# Reading a Nanobody Interface on an Hsp90 Activator-Like Domain

Target, Activator of Hsp90 ATPase homologue 1/2-like C-terminal domain-containing protein (possibly one domain of it): MENTQNPPAEIDTDAFVVRRTIRIAAPREKVWRTVTEPELVSQWFGRITLEGTGAGAVGTIGWPGERRVPIRVETFVPTTEVSYRWCNEEGPLSETVDDERATVFTFTLEDAPGGTQLTVVETGFGGTSDPQQMMADHRGGWDAELDKLVALLERGA

Starting binder, a nanobody: QVQLAETGGGLVQPGGARTLSCAASESFIFLDARGWYRQAPGKPRELVAEINSFRFKKYGDSLKGRFTISRDNAANTVNLQMNNLAPEDTALYYCNAINFGPEDDWEYWGQGTQVTVSS

Co-folded model of the target and the binder:
Amino acid sequence: MENTQNPPAEIDTDAFVVRRTIRIAAPREKVWRTVTEPELVSQWFGRITLEGTGAGAVGTIGWPGERRVPIRVETFVPTTEVSYRWCNEEGPLSETVDDERATVFTFTLEDAPGGTQLTVVETGFGGTSDPQQMMADHRGGWDAELDKLVALLERGA
Amino acid sequence: QVQLAETGGGLVQPGGARTLSCAASESFIFLDARGWYRQAPGKPRELVAEINSFRFKKYGDSLKGRFTISRDNAANTVNLQMNNLAPEDTALYYCNAINFGPEDDWEYWGQGTQVTVSS
Repeated sequence: MENTQNPPAEIDTDAFVVRRTIRIAAPREKVWRTVTEPELVSQWFGRITLEGTGAGAVGTIGWPGERRVPIRVETFVPTTEVSYRWCNEEGPLSETVDDERATVFTFTLEDAPGGTQLTVVETGFGGTSDPQQMMADHRGGWDAELDKLVALLERGA
Repeated sequence: QVQLAETGGGLVQPGGARTLSCAASESFIFLDARGWYRQAPGKPRELVAEINSFRFKKYGDSLKGRFTISRDNAANTVNLQMNNLAPEDTALYYCNAINFGPEDDWEYWGQGTQVTVSS
């Protein structure tokens, strides 16, 4: 029997990491497409556009009303792992990711009974202006956004 | 349905400060962007500040630095700290939330709270 209630995200304060592991009742390939293809990412996470494919692809992500930030794909191992680098700091809109102030979040997929296990790990908060507050905010963000991903994929499954 | 309730309005002297708070009645699984707008008599409603689940923030022109938006996911509130208030900040301040999901973008609005800065 599959557990449909996923645990919340957690902060590792010593490592400056936010982590969450969830189960999704959907095939791994479908989960992979939904966390990597811009049109599908745009259905749950944020309105993303990317130039290029795979590692090194660059673009922006944002919400309704022009709140866009730069984002870059860092790692790309099909069906297994994708990571994105983005800048969450307040300030002037930048055309490109400021690597010194950016964080990186990584989705890792594994097969699991009845579907897929997805783990997000976000790192790099130590370089931000307020690491403790940003980790707290992003813990809440990963709770909210990954619950949307589950709902989206399980509705369509 | 999401119900939004604003608190913290009232009368304030020039140079003063106020914190507005907006509480939501339900879980936010599909409510991503939260914000504050204001409307002075005879003027259009304008953006004060927006914040999403990941701290992406947007401020109305000339308000950044004086106004700070924050989000408290545990309390299910979005707060607006307003500093160095001036008579031109007098307005009805509305809380807003946007459902950002696969089918619809729906906006939810509070009833508003009046902030009045004496002249």

## The starting site

Every structure and every change in binding described here is computed, not measured. Residues are numbered sequentially along each chain.

The nanobody reaches the target with all three of its loops. In the first, Asp32 forms a salt bridge with target Lys148, although target Glu145 sits close by with a like charge. In the second, Phe54 packs among target Phe45, Trp86, His138, Gly141, Trp142 and Glu145. In the third, Phe100 packs around target Phe45 and Trp63, while Glu103 and Asp105 form salt bridges with target Arg155 and Arg47. The site therefore mixes aromatic surface with charges of both signs.

Each design below changes the parent sequence, meaning the best version so far.

## The second loop and the acidic third loop

The first design combines Glu50Tyr, Phe56Gln, Glu103Ala and Asp105Tyr. In the parent sequence, Glu50 only grazes target Pro64, Phe56 packs on Trp63, Trp86 and Asn88, and the two acids hold their salt bridges. Within the binder, the combined change is predicted not to alter affinity for the target, so the parent sequence stays. Tyr50 now packs on Gly65, Gln56 hydrogen-bonds to Asn88, and Asn52 gains packing on Glu66. Ala103 touches nothing steadily, and Tyr105 only brushes Arg47. The new contacts may offset the lost salt bridges.

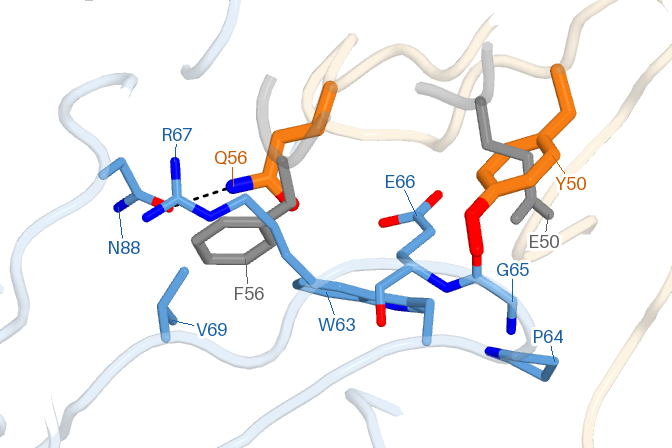
Phe56Gln and Glu50Tyr near target Trp63, Gly65 and Asn88, with old side chains in gray, new ones in orange and target residues in blue. Each close-up shows one of several predicted models, with close polar atoms joined by dashes; the description keeps to bonds found in a majority of the models.

The next design carries Asn52Trp, Pro102Val and Glu103Tyr. Asn52 has only slight contact with target Trp63, Pro102 packs on Leu152, and Glu103 pairs with Arg155. Here's my read on the trio: probably no real difference in predicted affinity, and the parent sequence stays. Trp52 packs on Trp63, Pro64 and Glu66, Val102 on Lys148, and Tyr103 on Arg155. Tyrosine gives up the charge pairing with Arg155, and the broader packing at Trp52 may compensate.

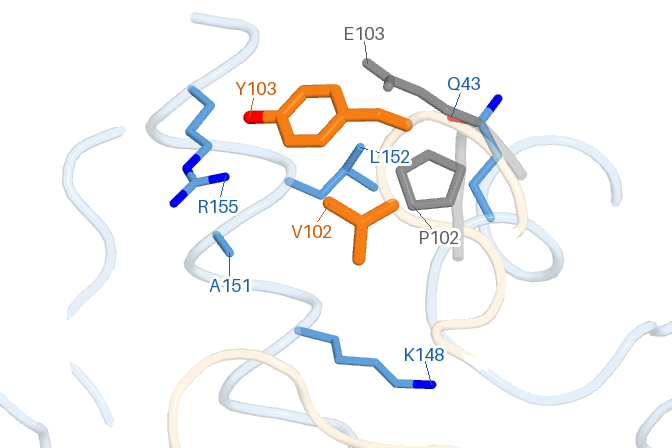
Pro102Val and Glu103Tyr beside target Lys148, Leu152 and Arg155.

## The first loop and the Phe54 cluster

Now Ile29Val and Asp32Lys enter together. Ile29 packs on target Asp147, while Asp32 packs on Trp63 and Lys148 and forms the salt bridge with Lys148. Annotation for the binder: this pair is predicted to make it bind the target worse, and the parent sequence is kept. The model can't place the variant reliably, so its new contacts can't be read. A likely factor is charge, since Lys32 would face Lys148 with the same sign.

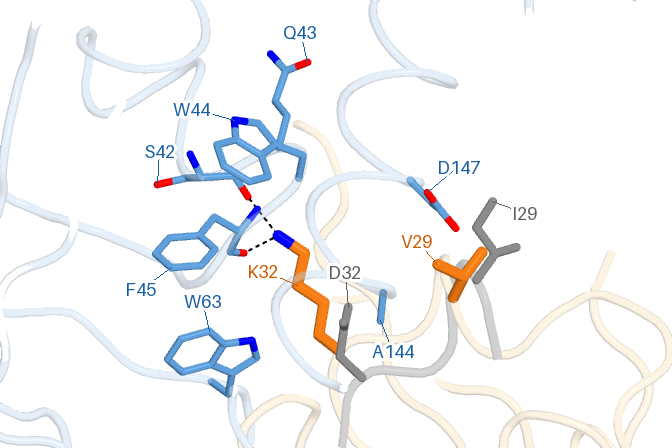
Asp32Lys and Ile29Val near target Trp63, Ala144 and Asp147.

The following design pairs Phe54Ile with Arg55Lys. Phe54 sits in its aromatic cluster, and its backbone hydrogen-bonds to target His138; Arg55 packs on Asp137. Within the binder, the paired change is predicted to decrease affinity for the target by a large margin. The parent sequence stays, and again no trustworthy placement emerges. Isoleucine is smaller than phenylalanine and has no aromatic ring, which probably hurts here, though Arg55Lys may contribute.

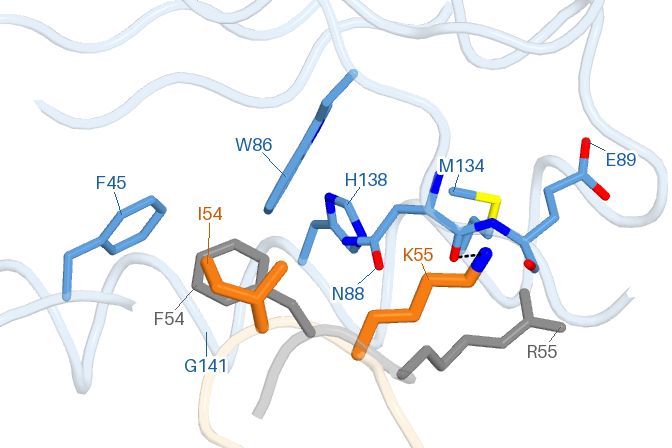
Phe54Ile and Arg55Lys near target Phe45, Trp86 and His138.

## Residue 56 and the tip of the third loop

Phe56Gly and Gly101Phe come next. Phe56 packs on target Trp63, Trp86 and Asn88, and Gly101 just reaches Gln43 and Arg47. Here's my read on the pair: probably a gain in predicted affinity, and this design becomes the parent sequence. The binder shifts on the target. Gly56 now only grazes Asp137, and Phe101 touches the same two residues as lightly as glycine did. Ser53 instead packs on Trp63, its backbone hydrogen-bonding to Glu66, and Asn52 packs on Glu66. Glycine's small size may leave room for this shift.

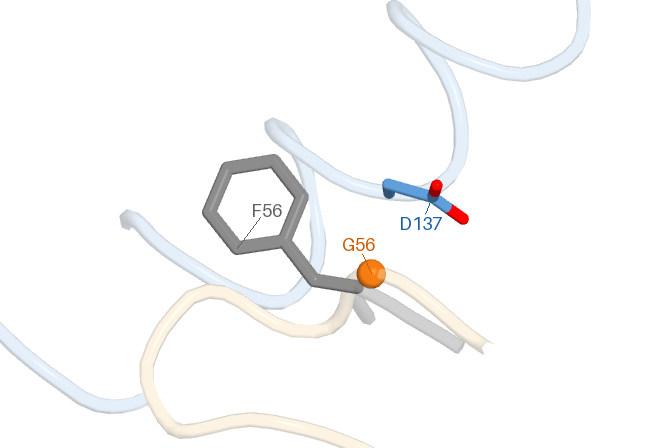
Phe56Gly near target Asp137, with the old binder laid onto the new pose.

The next design makes Gly56Ser, Phe100Ile and Phe101Val. Phe100 packs on target Ser42, Gln43, Trp44, Phe45, Trp63 and Pro64, and its backbone hydrogen-bonds to Arg47; residues 56 and 101 make only light contact. Annotation for the binder: the three mutations are predicted to make it bind the target far worse. The parent sequence stays. The pose shifts, and Ile100 keeps only Trp63. Ser53 gains hydrogen bonds to Gly141 and Glu145 but loses those contacts with Trp63 and Glu66. The smaller, non-aromatic Ile100 probably accounts for some of the loss.

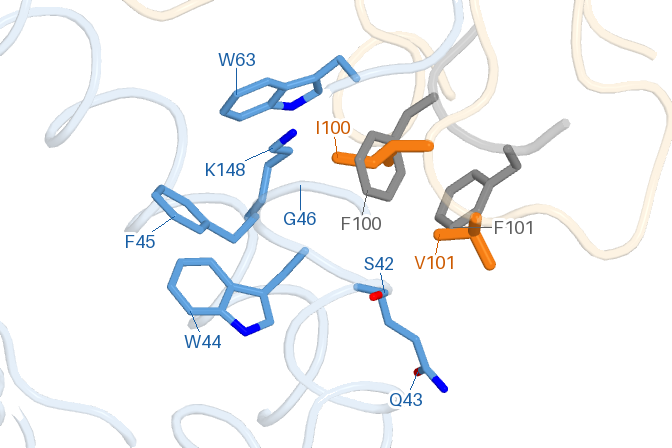
Phe100Ile and Phe101Val near target Trp44, Phe45 and Trp63.

## The second loop against Glu66

Leu31Phe and Asn52Asp are tried together. Leu31 has no steady contact with the target, and Asn52 packs on target Glu66. Within the binder, the double change is predicted to decrease affinity for the target, leaving the parent sequence in place. Phe31 still touches nothing steadily. Asp52 keeps its packing on Glu66 but now sits near both Glu66 and Glu90, so repulsion between like charges is a reasonable suspect in this pose.

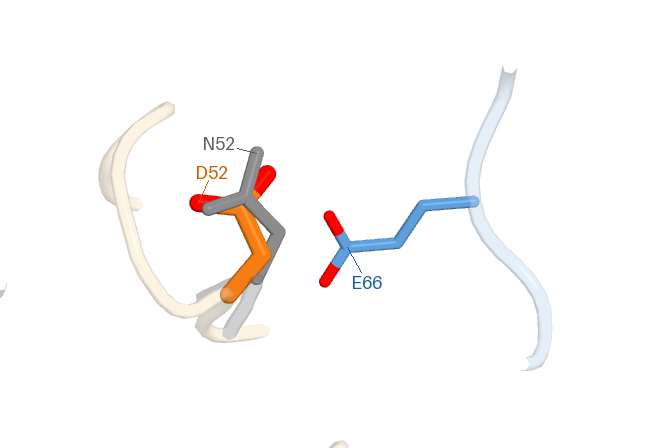
Asn52Asp beside target Glu66.

Ser53Ile and Lys58Ser follow. Ser53 packs on target Trp63 and hydrogen-bonds to Glu66 through both backbone and side chain; Lys58 makes no steady contact. Here's my read on this pair: probably a loss in predicted affinity, so the parent sequence remains. Ile53 packs on Trp63 and Glu145, while Ser58 touches nothing steadily. Isoleucine's side chain can't hydrogen-bond, and the lost link to Glu66 may be the cost.

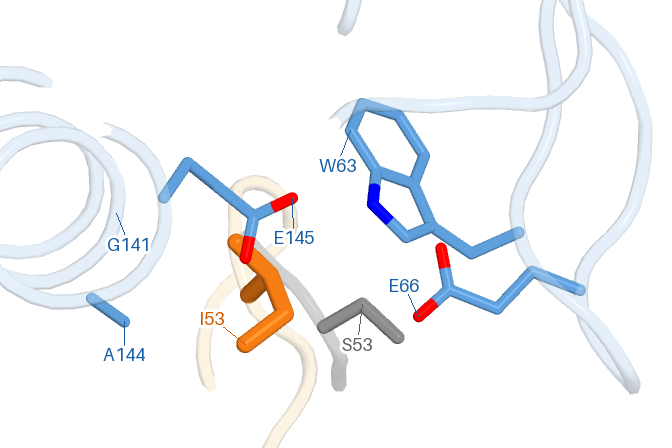
Ser53Ile near target Trp63, Glu66 and Glu145.

## The flanks and the second-loop tip

The next design contains Phe30Lys and Pro102Gly. Phe30 packs on target Lys148, and Pro102 lightly meets Arg47. Annotation for the binder: the pair is predicted to make it bind the target far worse, and the parent sequence stays. The variant has no dependable pose. Placing Lys30 near Lys148 probably creates repulsion, although Pro102Gly isn't tested separately.

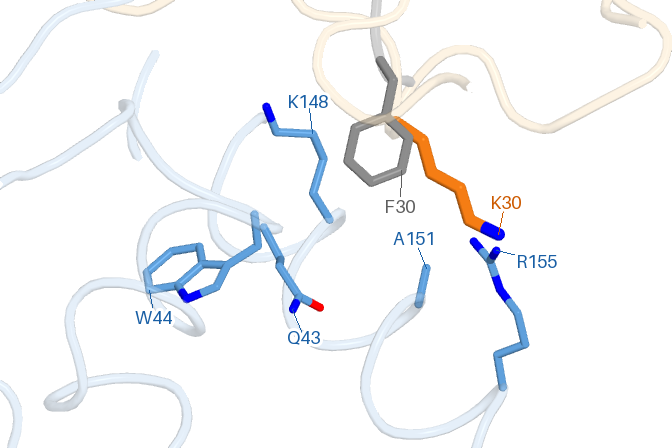
Phe30Lys near target Lys148 and Ala151.

Asp32Tyr, Phe54Met, Lys57Arg and Phe101Trp now change together. Asp32 lies near target Glu145 with a like charge, Phe54 fills its cluster, now including Trp63, and Lys57 and Phe101 make slight contacts. Within the binder, this four-part change is predicted to decrease affinity for the target, and the parent sequence holds. Tyr32 hydrogen-bonds to Glu66, and Met54 packs on every residue Phe54 did. Arg57 and Trp101 still touch the target only lightly. Elsewhere, Phe100 loses its packing on Gln43 and its backbone hydrogen bond to Arg47. The contacts don't clearly explain the loss.

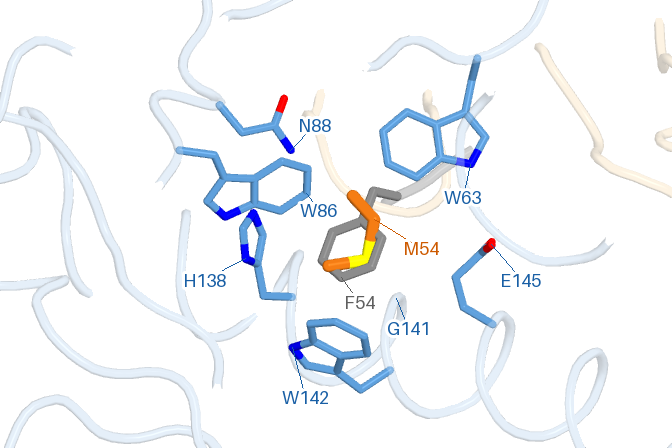
Phe54Met near target Trp63, Trp86 and Trp142.

Another design joins Ser53Thr to Pro102Gly. Ser53 still holds target Trp63 and Glu66, and Pro102 still only meets Arg47 lightly. Here's my read on the two: probably a loss in predicted affinity, with the parent sequence unchanged. The pose shifts. Thr53 packs on Gly141 and Glu145 and makes a backbone-to-backbone hydrogen bond with Gly141, as Gly102 does with Gln43. Losing both hydrogen bonds to Glu66 may outweigh these gains.

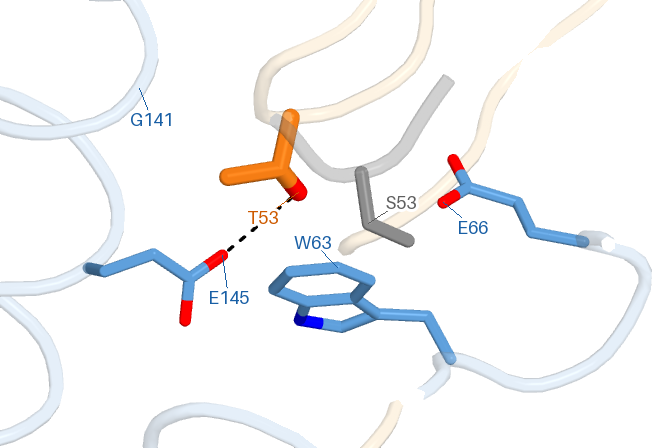
Ser53Thr near target Trp63, Glu66, Gly141 and Glu145.

Phe30Trp, Ser53Tyr, Phe54Thr and Lys57Tyr form the next set. The old residues touch, in turn, target Lys148; Trp63 and Glu66; the aromatic cluster; and, faintly, Asp137. Annotation for the binder: this set is predicted to make it bind the target far worse. The parent sequence stays, and the variant's position can't be trusted. Thr54 is small and polar where a large aromatic ring was, a plausible part of the problem.

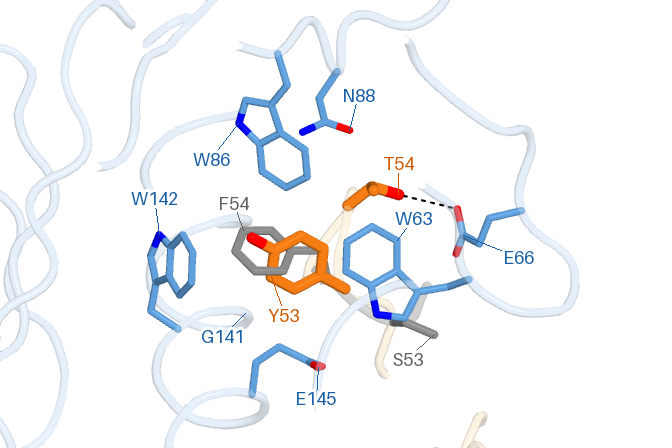
Phe54Thr and Ser53Tyr near target Trp63, Trp86 and Trp142.

Ile29Arg, Asp32Ser and Gly56Ala come next. Ile29 packs on target Asp147 and Lys148, Asp32 sits near Glu145, and Gly56 skims Asp137. Within the binder, the triple change is predicted to decrease affinity for the target greatly, so the parent sequence stays. The pose shifts, and all three new side chains make only glancing contact. Ser53 also loses Trp63 and Glu66. Arg29 puts a positive charge near Lys148, which may hurt, though nearby Asp147 could soften the effect.

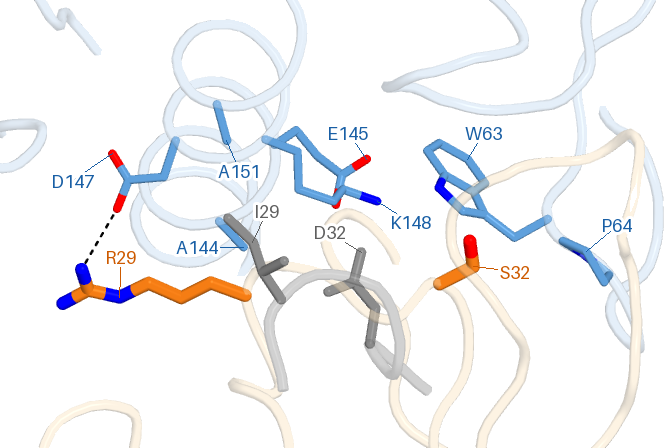
Ile29Arg and Asp32Ser near target Trp63, Asp147 and Lys148.

## The second and third loops together

This design combines Asn52Tyr, Ser53Ile, Asn99Glu and Phe100His. Asn52 packs on target Glu66, Ser53 holds Trp63 and Glu66, Asn99 grazes Pro64, and Phe100 has its wide set of contacts. Here's my read on the combination: probably no real difference in predicted affinity, and the parent sequence stays. Tyr52 still packs on Glu66. Ile53 packs on Trp63 and Glu145 and keeps the backbone hydrogen bond to Glu66. Glu99 touches nothing steadily, and His100 packs only on Pro64. The contacts don't show what makes up for the losses at residue 100.

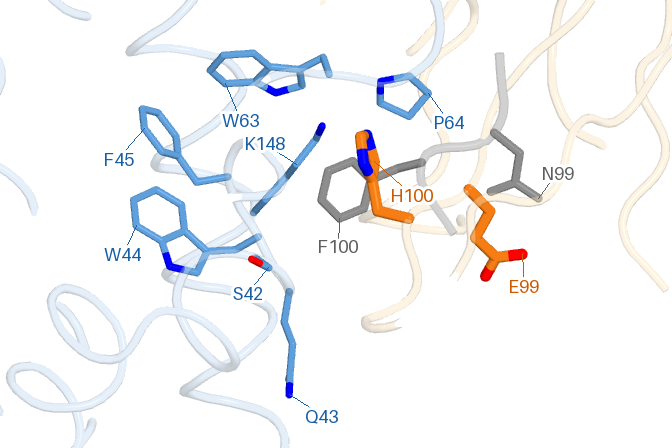
Phe100His and Asn99Glu near target Phe45, Trp63 and Pro64.

Ala33Val, Asn52Asp, Lys58Ser and Phe100His are then combined. Ala33 and Lys58 lack steady contacts; Asn52 packs on target Glu66, and Phe100 keeps its broad packing. Annotation for the binder: together these are predicted to make it bind the target better, and this design becomes the parent sequence. In a shifted pose, Asp52 packs on Trp63, forms a salt bridge with Arg67 and hydrogen-bonds to Asn88. Ser58 packs on Arg67, His100 hydrogen-bonds to Lys148, and Val33 touches nothing steadily. The opposite charges of Asp52 and Arg67 probably help.

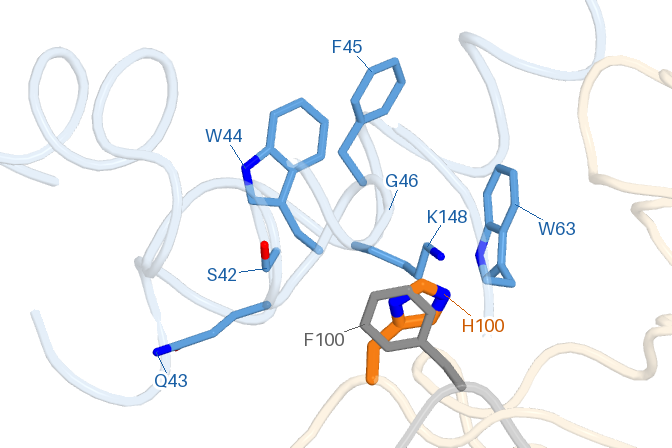
Phe100His near target Phe45, Trp63 and Lys148.

Arg55Gly and Asn99Tyr follow. Arg55 packs on target Asp137 and forms a salt bridge with it, while Asn99 has no steady contact. Within the binder, the two-part change is predicted to increase affinity for the target, and the design becomes the parent sequence. Gly55 barely reaches Asp137, and Tyr99 makes no steady contact. Phe54 gains packing on Trp63, and Arg34 on Gly65. The contacts don't readily explain a gain that comes with a lost salt bridge.

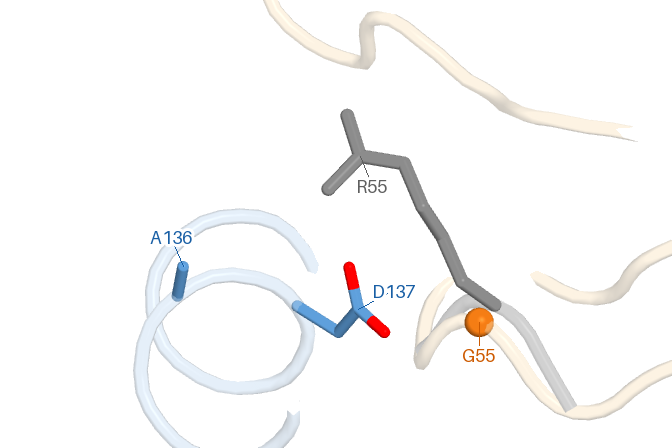
Arg55Gly near target Ala136 and Asp137.

## The loop cores

Arg34Leu, Ser53Ile and Pro102Gly are made together. Arg34 packs on target Pro64 and Gly65. Ser53 hydrogen-bonds to Glu145 and, backbone to backbone, to Gly141; Pro102 packs on Gln43 and Leu152. Here's my read on the three: probably a gain in predicted affinity, and the design becomes the parent sequence. Ile53 packs on Trp63, Ala144 and Glu145, and Gly102 makes a backbone-to-backbone hydrogen bond with Gln43. Leu34 touches nothing steadily, but neighboring Val33 now packs on Trp63 and Pro64. Greasy Ile53 probably suits Trp63 and Ala144.

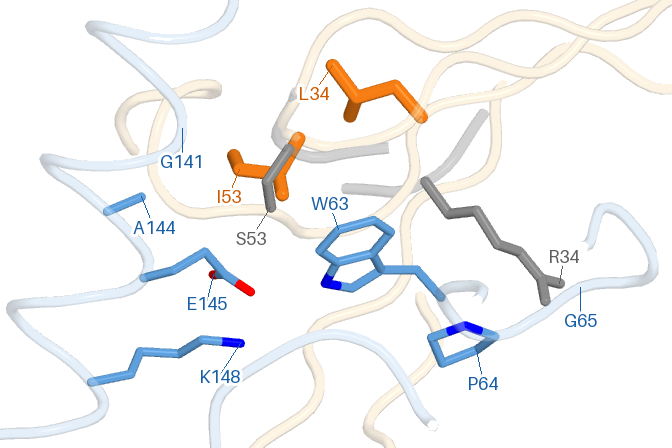
Ser53Ile and Arg34Leu near target Trp63, Pro64 and Ala144.

Phe54Met and Ile98Thr make up the next design. Phe54 packs throughout its cluster, with its backbone hydrogen-bonded to target His138, and Ile98 packs on Pro64. Annotation for the binder: the pair is predicted to make it bind the target far worse, so the parent sequence stays. No reliable pose is available. Methionine lacks phenylalanine's ring and threonine is more polar than isoleucine, so either could weaken the packing.

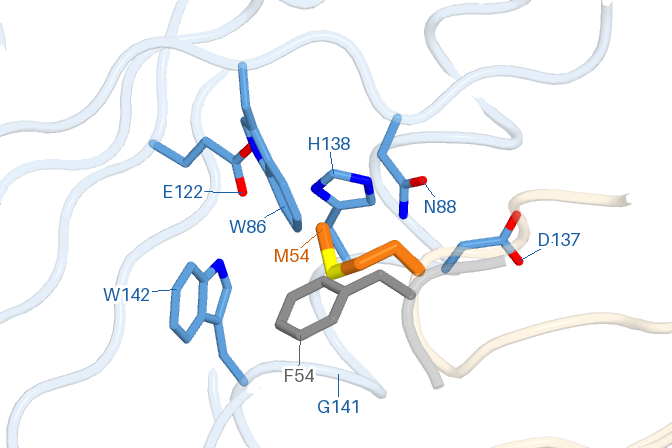
Phe54Met near target Trp86, His138 and Trp142, with the variant laid onto the earlier design's pose.

## The best design

The overall best is the design that gained Arg34Leu, Ser53Ile and Pro102Gly, predicted to bind far better than the starting binder: QVQLAETGGGLVQPGGARTLSCAASESFIFLDVLGWYRQAPGKPRELVAEIDIFGGKSYGDSLKGRFTISRDNAANTVNLQMNNLAPEDTALYYCNAIYHFGEDDWEYWGQGTQVTVSS

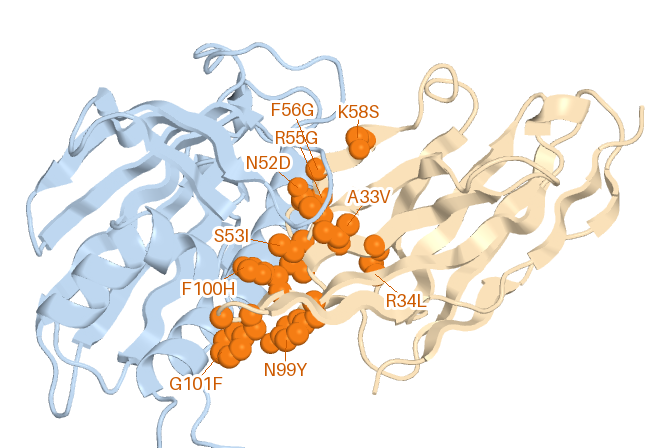
The whole final complex, with the target in pale blue, the binder in pale orange and the side chains that differ from the start as orange spheres.

## What this target wants from a binder

The predictions favor a large aromatic side chain at binder position 54, among target Phe45, Trp63, Trp86, His138 and Trp142. Isoleucine, threonine and methionine all lose there, though always alongside other mutations.

Position 52 favors an acid when it can reach target Arg67. The same aspartate does poorly in a pose that leaves it near Glu66 and Glu90. Position 32 also favors aspartate, which pairs with Lys148 in the final design; lysine, tyrosine and serine all lose, again in combinations.

Position 53 depends on its surroundings. Isoleucine loses, then breaks even, then joins a gain once it packs on Trp63, Ala144 and Glu145. At position 100, histidine is tolerated and later joins a gain, while isoleucine accompanies a large loss. In the final design, His100 hydrogen-bonds to Arg47 and the backbone of Ser42.

Glycine appears in winning designs at positions 55, 56 and 102, but at 102 it also appears in two losing ones. The salt bridge from Glu103 to Arg155 looks dispensable, since two combinations without it break even.

The predictions advise against positive charge facing Lys148, negative charge crowding Glu66 and Glu90, and small or polar replacements for Phe54. Because most mutations arrive in groups, these are leads to test one at a time, and whether any of these designs truly binds is still unknown.